Designing a nanobody against NADH dehydrogenase [ubiquinone] 1 alpha subcomplex subunit 2

Target sequence: MSAAASVKLARHLKELRIHLCQRSPASQGVRDFIANHYVALKSANPGLSILIRECSNAPAALHARYERGREQAFDLSNATSEQVLQTVVQQANR

Starting nanobody sequence: EVQLVESGGRLVRTGGSLRLSCAASGFTGPIDVTGWFRQAPGKEREVVAAIFSSSGNTWHADFVKGRFTISRDNAKNTVYLQMNSLKPEDTAVYYCAAVARRSEYSNKLYWGQGTQVTVSS

Predicted structure:
Amino acid sequence: MSAAASVKLARHLKELRIHLCQRSPASQGVRDFIANHYVALKSANPGLSILIRECSNAPAALHARYERGREQAFDLSNATSEQVLQTVVQQANR
Amino acid sequence: EVQLVESGGRLVRTGGSLRLSCAASGFTGPIDVTGWFRQAPGKEREVVAAIFSSSGNTWHADFVKGRFTISRDNAKNTVYLQMNSLKPEDTAVYYCAAVARRSEYSNKLYWGQGTQVTVSS
């Protein structure tokens, strides 16, 4: 666990989309994050849409949508599971 | 109607084993993740283990690694938690939870009613 993954994210953050390749080594940390941390994060944030998009051609990425339509994308290629969590909590959560 | 029904909780002695079951029914969209959570008296609910439906990948909390194993039987639409080497600290109500798509743009976390596990000294 994932006490760190049980964090409440900011109210101005409206949607997270997590993109990954099902098999690519570059997405392994994202797969690990989803398997190990996703349920705790979703449990702590029941009203936040946190969608998973697995595709054979998808680069590992996090897409955040905020109030007033602002969006950001974060490259997660070759990130570790903990680096993905840090990206969500520290970078996307701003 | 969406239902998650836990079963298998009972009283066991320290060092014993149990298998919990979580039967899912009534879901109209795909389940993304199924997990086990527990809540001991006076404590917050905490995640124990999870299984990702698409890949079959599993996750286990550090405090249960080597002792508990989550698994799935797709034919029965049932997820299990095998609990070995039980300790008094494992005493809790165990809840099954599933995150499932409700539409193309939303998902929801669903909970079962819980099953009591009690580990005696």

The site on this NADH dehydrogenase subunit combines a helical face, running from target Q28 to S43, a strand from target S49 to E54, and the target loop residue Q22. Numbering is sequential along each chain, and residues belong to the binder unless marked as the target's. None of these binders has been made or tested: structures and outcomes alike are computed.

1. Is the predicted effect of S54->T + E104->V + Y105->W on affinity positive, negative, or null? Result: Strongly negative. In the starting design, S54 in CDR2 hydrogen-bonds to target E54, while E104 and Y105 in CDR3 make backbone hydrogen bonds to target R53 and S49. The candidate has no reliable pose, so its contacts cannot explain the loss. The start remains the running best.

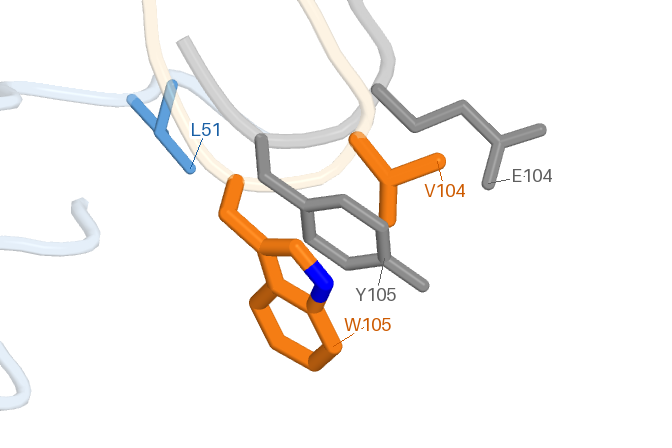
Y105->W + E104->V near target L51, with old side chains gray, new ones orange and target residues blue. In every panel, a dashed line is a polar contact in that particular model; the text goes by what most predictions agree on, which may be fewer bonds.

2. What binding outcome is expected of S54->D + W59->K + N107->Y? Result: Likely much impaired. W59 in CDR2 rests on target A35 and N36, and N107 in CDR3 hydrogen-bonds to target Y38, K42 and the I50 backbone. Tyrosine may not fit that polar network, and D54 may repel target E54, but the candidate cannot be placed with confidence.

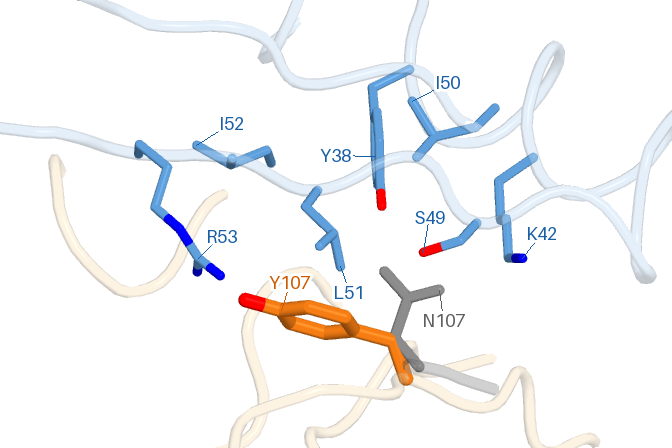
N107->Y laid onto the earlier pose, among target Y38, K42, I50 and L51.

3. True or false: D32->L + F52->L + W59->T + N107->D is predicted to favor binding? Result: True. In CDR1, L32 grazes target I52, where aspartate has no steady contact. Position 52 in CDR2 keeps target I34 and trades target E54 for R31 and A35. T59 adds a hydrogen bond to target N36, while D107 keeps one to target Y38. A closer fit to the helix may help, though no edit is isolated. All four carry forward into the running best.

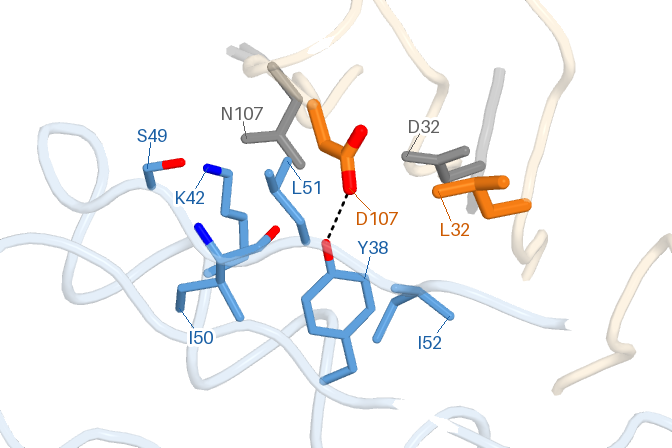
N107->D + D32->L beside target Y38, K42, L51 and I52.

4. Is L32->W + V99->I + Y105->H bad news for predicted binding? Result: Yes, it is bad news. W32 lies against target I52 more fully than leucine, I99 in CDR3 extends valine's contact with target Y38 to V39 and K42, and H105 turns a faint contact with target S49 into a backbone hydrogen bond. However, V33 loses target Y38 and R101 loses its bond to the target I52 backbone, so the added bulk may displace neighbors.

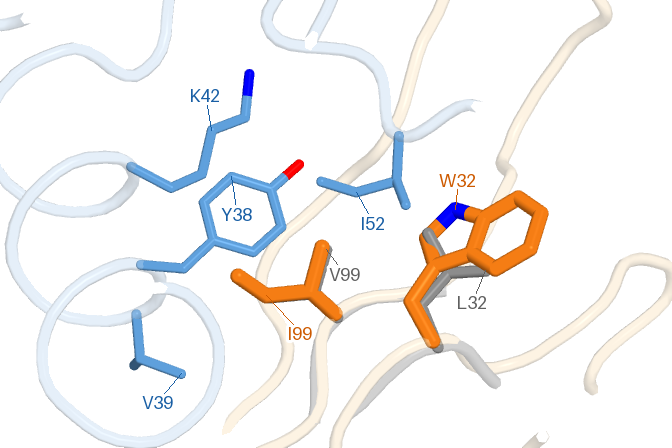
V99->I + L32->W with target Y38, V39, K42 and I52.

5. Is the modelled effect of L32->W + T59->L + L109->Y on affinity positive, negative, or null? Result: Negative, by a wide margin. Leucine cannot make T59's side-chain hydrogen bond to target N36, and tyrosine may be too large where L109 in CDR3 meets target K42 and S43. Without a dependable pose, both ideas remain inferences.

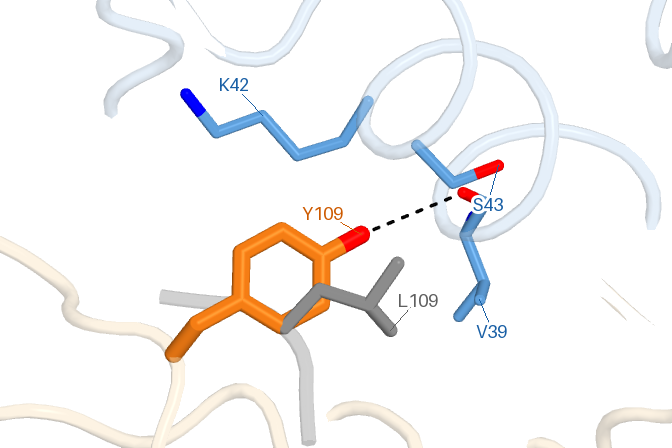
L109->Y beside target V39, K42 and S43.

6. How is A50->V + S55->I + T59->E + D107->M expected to bind relative to the running best? Result: Likely far more weakly. Before the edits, A50 and T59 sit against target A35, S55 skims target Q22 and R31, and D107 hydrogen-bonds to target Y38. No trustworthy pose emerges afterward. Valine may crowd the helix, and methionine lacks aspartate's hydrogen-bonding oxygens.

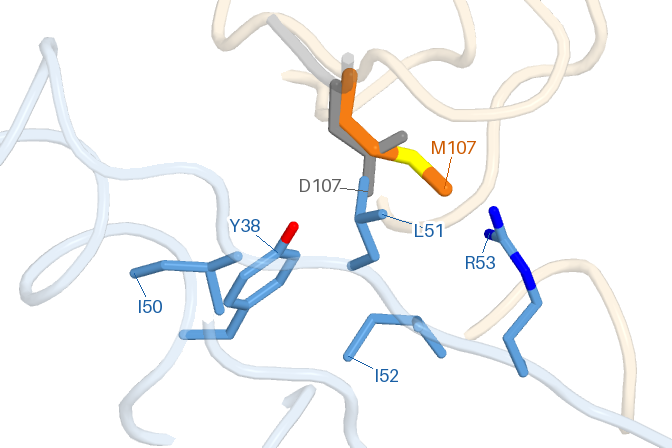
D107->M overlaid on the earlier pose, near target Y38, L51 and R53.

7. True or false: V99->Y + Y105->V + D107->W would favor binding in the model? Result: False; it would strongly disfavor it. V99 and D107 both touch target Y38, while Y105 only brushes the strand. Two large rings might overfill the space around target Y38, although the candidate's placement is too uncertain to tell.

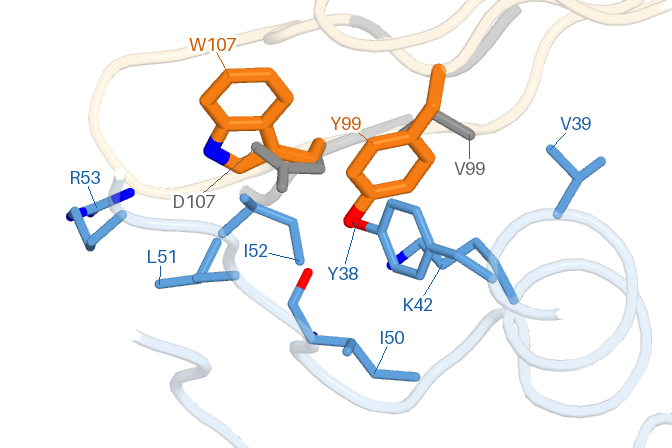
D107->W + V99->Y laid onto the earlier pose, around target Y38, K42 and L51.

8. May I ask whether V33->M + N57->D + T59->Q is bad news for computed binding? Result: No, it is very good news. In CDR2, N57 hardly reaches the helix, whereas D57 forms a salt bridge with target R31 and a hydrogen bond to target Q28, despite the like charge of target D32 nearby. Q59 shifts threonine's hydrogen bond from target N36 to D32. M33 in CDR1 keeps target I34 but gives up target Y38 and V39. The new polar pairings plausibly contribute, and all three edits join the running best.

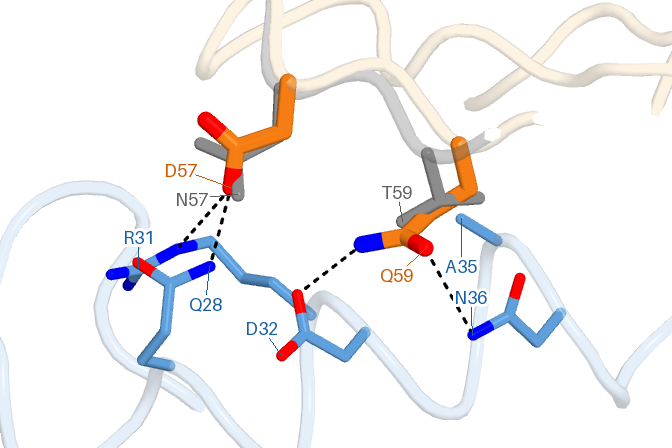
T59->Q + N57->D facing target Q28, R31, D32 and N36.

9. Is the predicted effect of L32->M + M33->Y + E104->Q + Y105->E positive, negative, or null? Result: Sharply negative. M32 loosens the contact with target I52, and E105 brings a like charge near target E15 in place of tyrosine's light strand contacts. Q104 retains the backbone bond to target R53. Y33 adds target A35 and V39, but D57 loses target Q28. Repulsion and a disturbed CDR2 may outweigh the added packing.

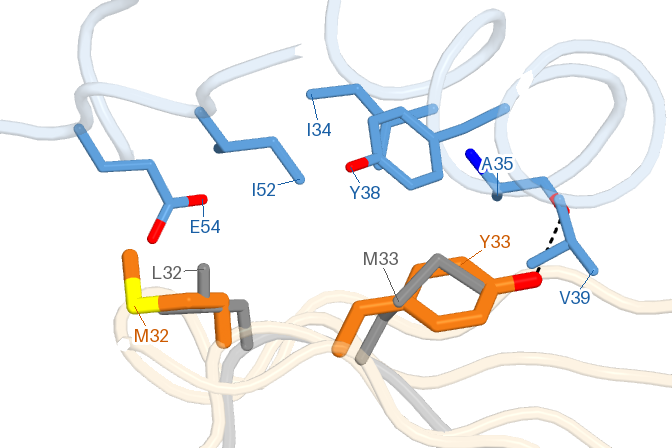
M33->Y + L32->M with target I34, A35, V39 and I52.

10. What is the expected binding outcome of P30->S + L52->F + Q59->W? Result: Likely greatly impaired. Position 30 in CDR1 has no lasting contact either way, and F52 touches the same target residues as leucine. W59 still lies on the helix but lacks glutamine's hydrogen bond to target D32, and D57 loses its bond to target Q28. Restoring the original aromatics seems to cost polar contacts.

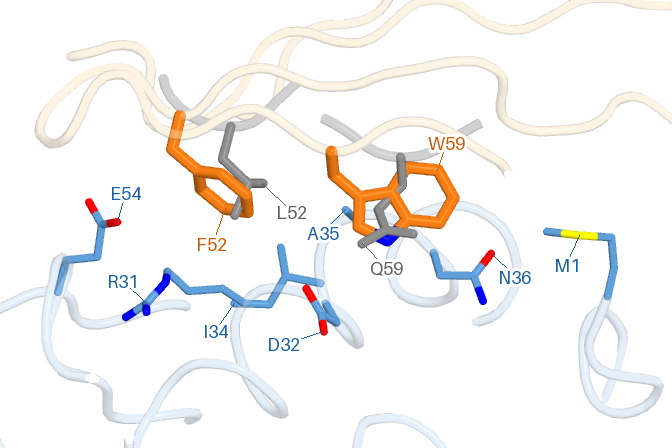
L52->F + Q59->W against target R31, D32, I34, A35 and N36.

11. True or false: S54->F + R101->K + D107->T is expected to favor binding? Result: False; predicted binding is about unchanged. F54 swaps a hydrogen bond to target E54 for broader packing that includes target L20 and R31. K101 replaces arginine's like-charge approach to target R53 with a salt bridge to target E54. T107 keeps target L51 but loses the bonds D107 now makes to target R53 and the I52 backbone. Gains and losses may cancel, and the running best stays.

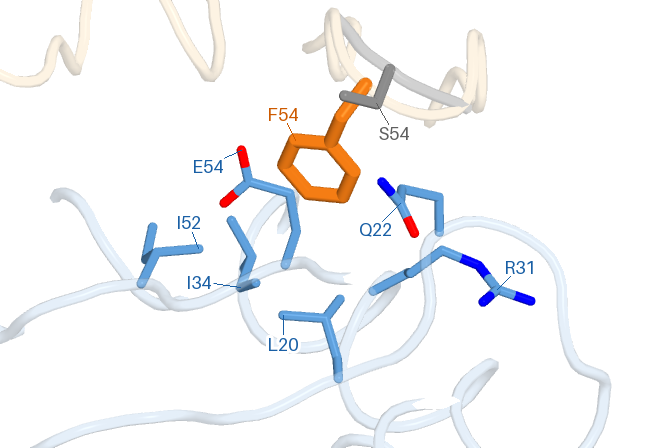
S54->F among target L20, Q22, R31 and E54.

12. Would M33->L + S55->G + E104->M + D107->Y be bad news for modelled binding? Result: Yes, very bad news. L33 preserves contact with target I34, and G55 sheds only faint contacts. Y107 leans on target I52 without aspartate's hydrogen bond or salt bridge, while positions 103 and 104 both lose backbone bonds to target R53. CDR3 appears to lose much of its hold on the strand.

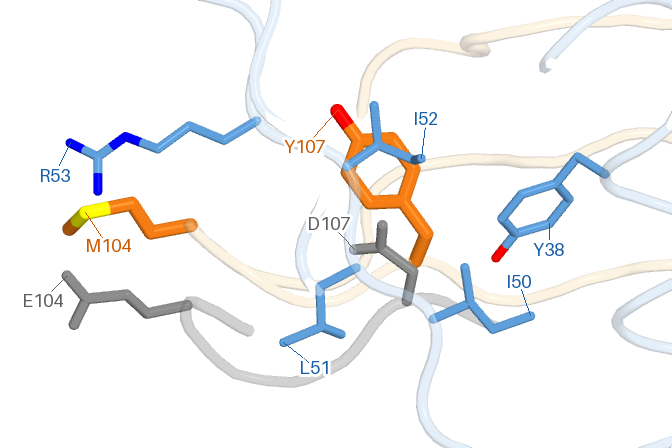
D107->Y + E104->M beside target L51, I52 and R53.

13. Is the computed effect of Q59->Y + V99->Y + E104->F on affinity positive, negative, or null? Result: Heavily negative. Aromatic rings replace residues that engage target D32, Y38 and R53, respectively. Crowding is a possible cause, but there is no credible pose in which to check it.

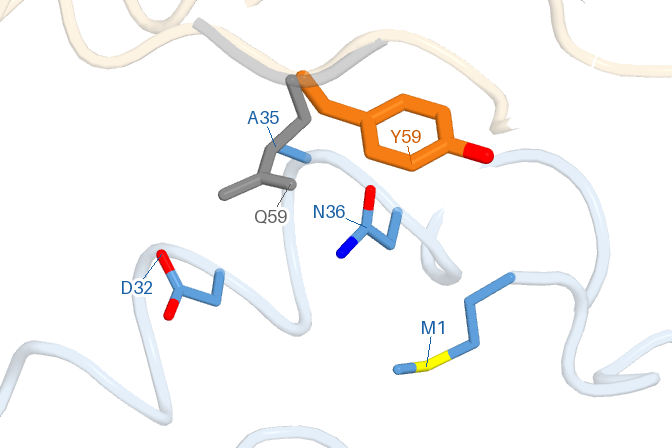
Q59->Y superposed on the earlier pose, near target D32, A35 and N36.

14. What should we expect for binding from L32->I + S54->N + Q59->L + S103->D? Result: Likely impaired. I32 still touches target I52, and N54 still hydrogen-bonds to target E54. L59 keeps its packing but drops the bond to target D32, and D103 in CDR3 loses serine's backbone bond to target R53. Those missing bonds may account for the decline.

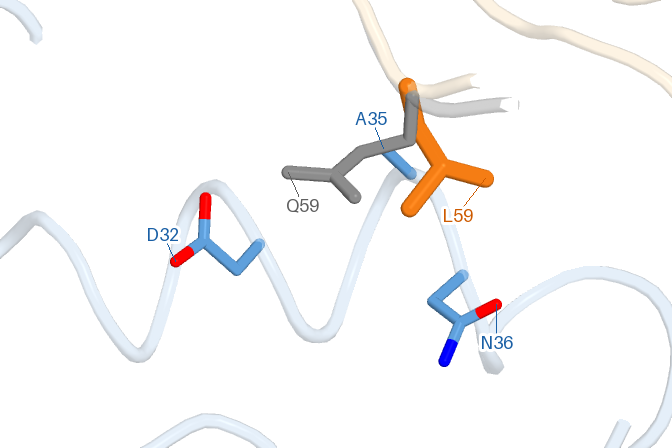
Q59->L beside target D32, A35 and N36.

15. True or false: L32->Q + S55->Y + R101->Y is predicted to favor binding? Result: False; it is predicted to disfavor it greatly. Q32 adds hydrogen bonds to target Y38 and the I52 backbone. Y55 settles on target Q22 and E54, where serine makes little contact, and Y101 leaves target R53 for L51 and I52. Yet L52 loses target R31 and D57 loses target Q28, suggesting that gains on the strand come at the helix's expense.

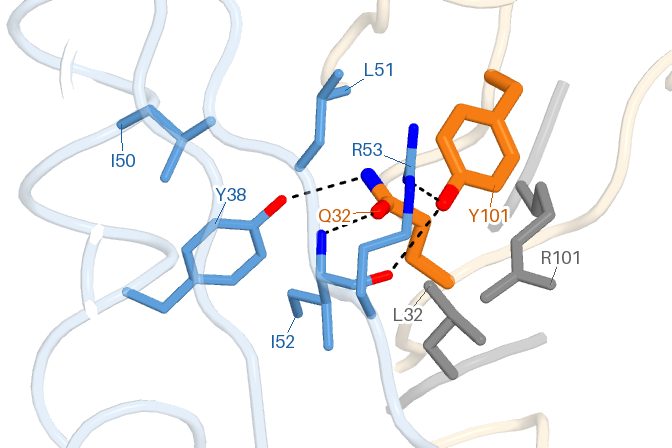
L32->Q + R101->Y with target Y38, L51, I52 and R53.

16. Is D57->N + S106->D + L109->Q bad news for expected binding? Result: Yes, severely so. N57 removes the charge that pairs with target R31, D106 adds one where serine skims target L51 and R53, and Q109 puts a polar group where leucine meets target V39 and K42. The pose is unresolved, so the cause remains open.

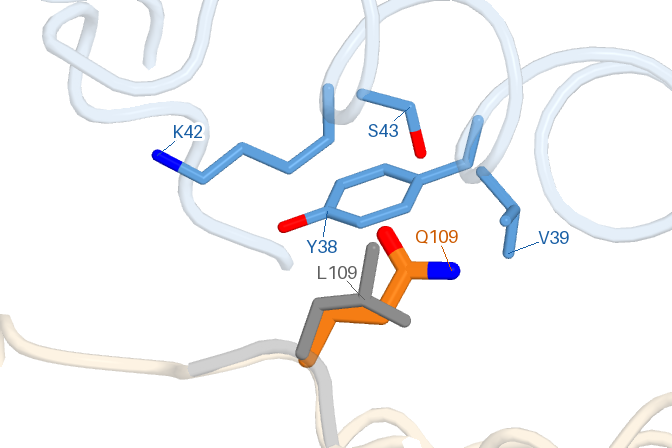
L109->Q laid onto the earlier pose, near target V39 and K42.

The best design overall is candidate 8, predicted to bind far better than the start and modelled with a confident interface. It carries D32->L + V33->M + F52->L + N57->D + W59->Q + N107->D.

Final sequence: EVQLVESGGRLVRTGGSLRLSCAASGFTGPILMTGWFRQAPGKEREVVAAILSSSGDTQHADFVKGRFTISRDNAKNTVYLQMNSLKPEDTAVYYCAAVARRSEYSDKLYWGQGTQVTVSS

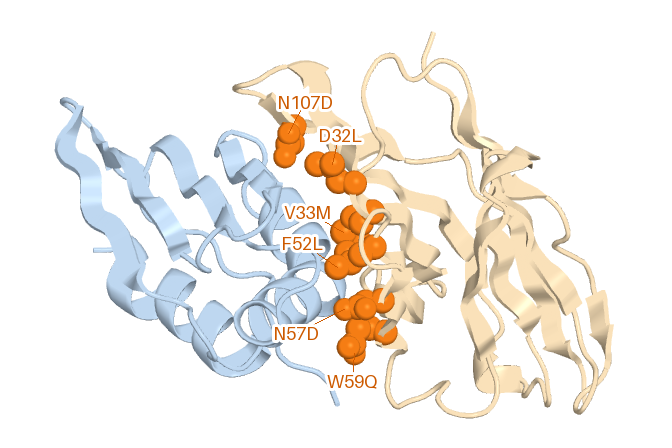
The final complex, with the target pale blue, the binder pale orange and side chains that differ from the start as orange spheres.

On the helical face, the predictions favor an acid at 57 for target R31 and Q28, and a hydrogen-bonding side chain such as glutamine at 59. Beside these, nonpolar M33, A50 and L52 cover target I34 and A35, V99 meets target Y38, and L109 joins framework F37 and W111 on target V39.

Along the strand, they favor leucine at 32 against target I52, backbone bonds from 103 and 104 to target R53, and a compact polar residue at 107. Positions 54 and 101 appear to allow some variation.

Because the edits come in groups, these preferences are inferred. The predictions argue against bulky residues at 99 and 107, hydrophobic replacements at 59, and extra contacts gained at the cost of CDR2's hydrogen bonds to the helix.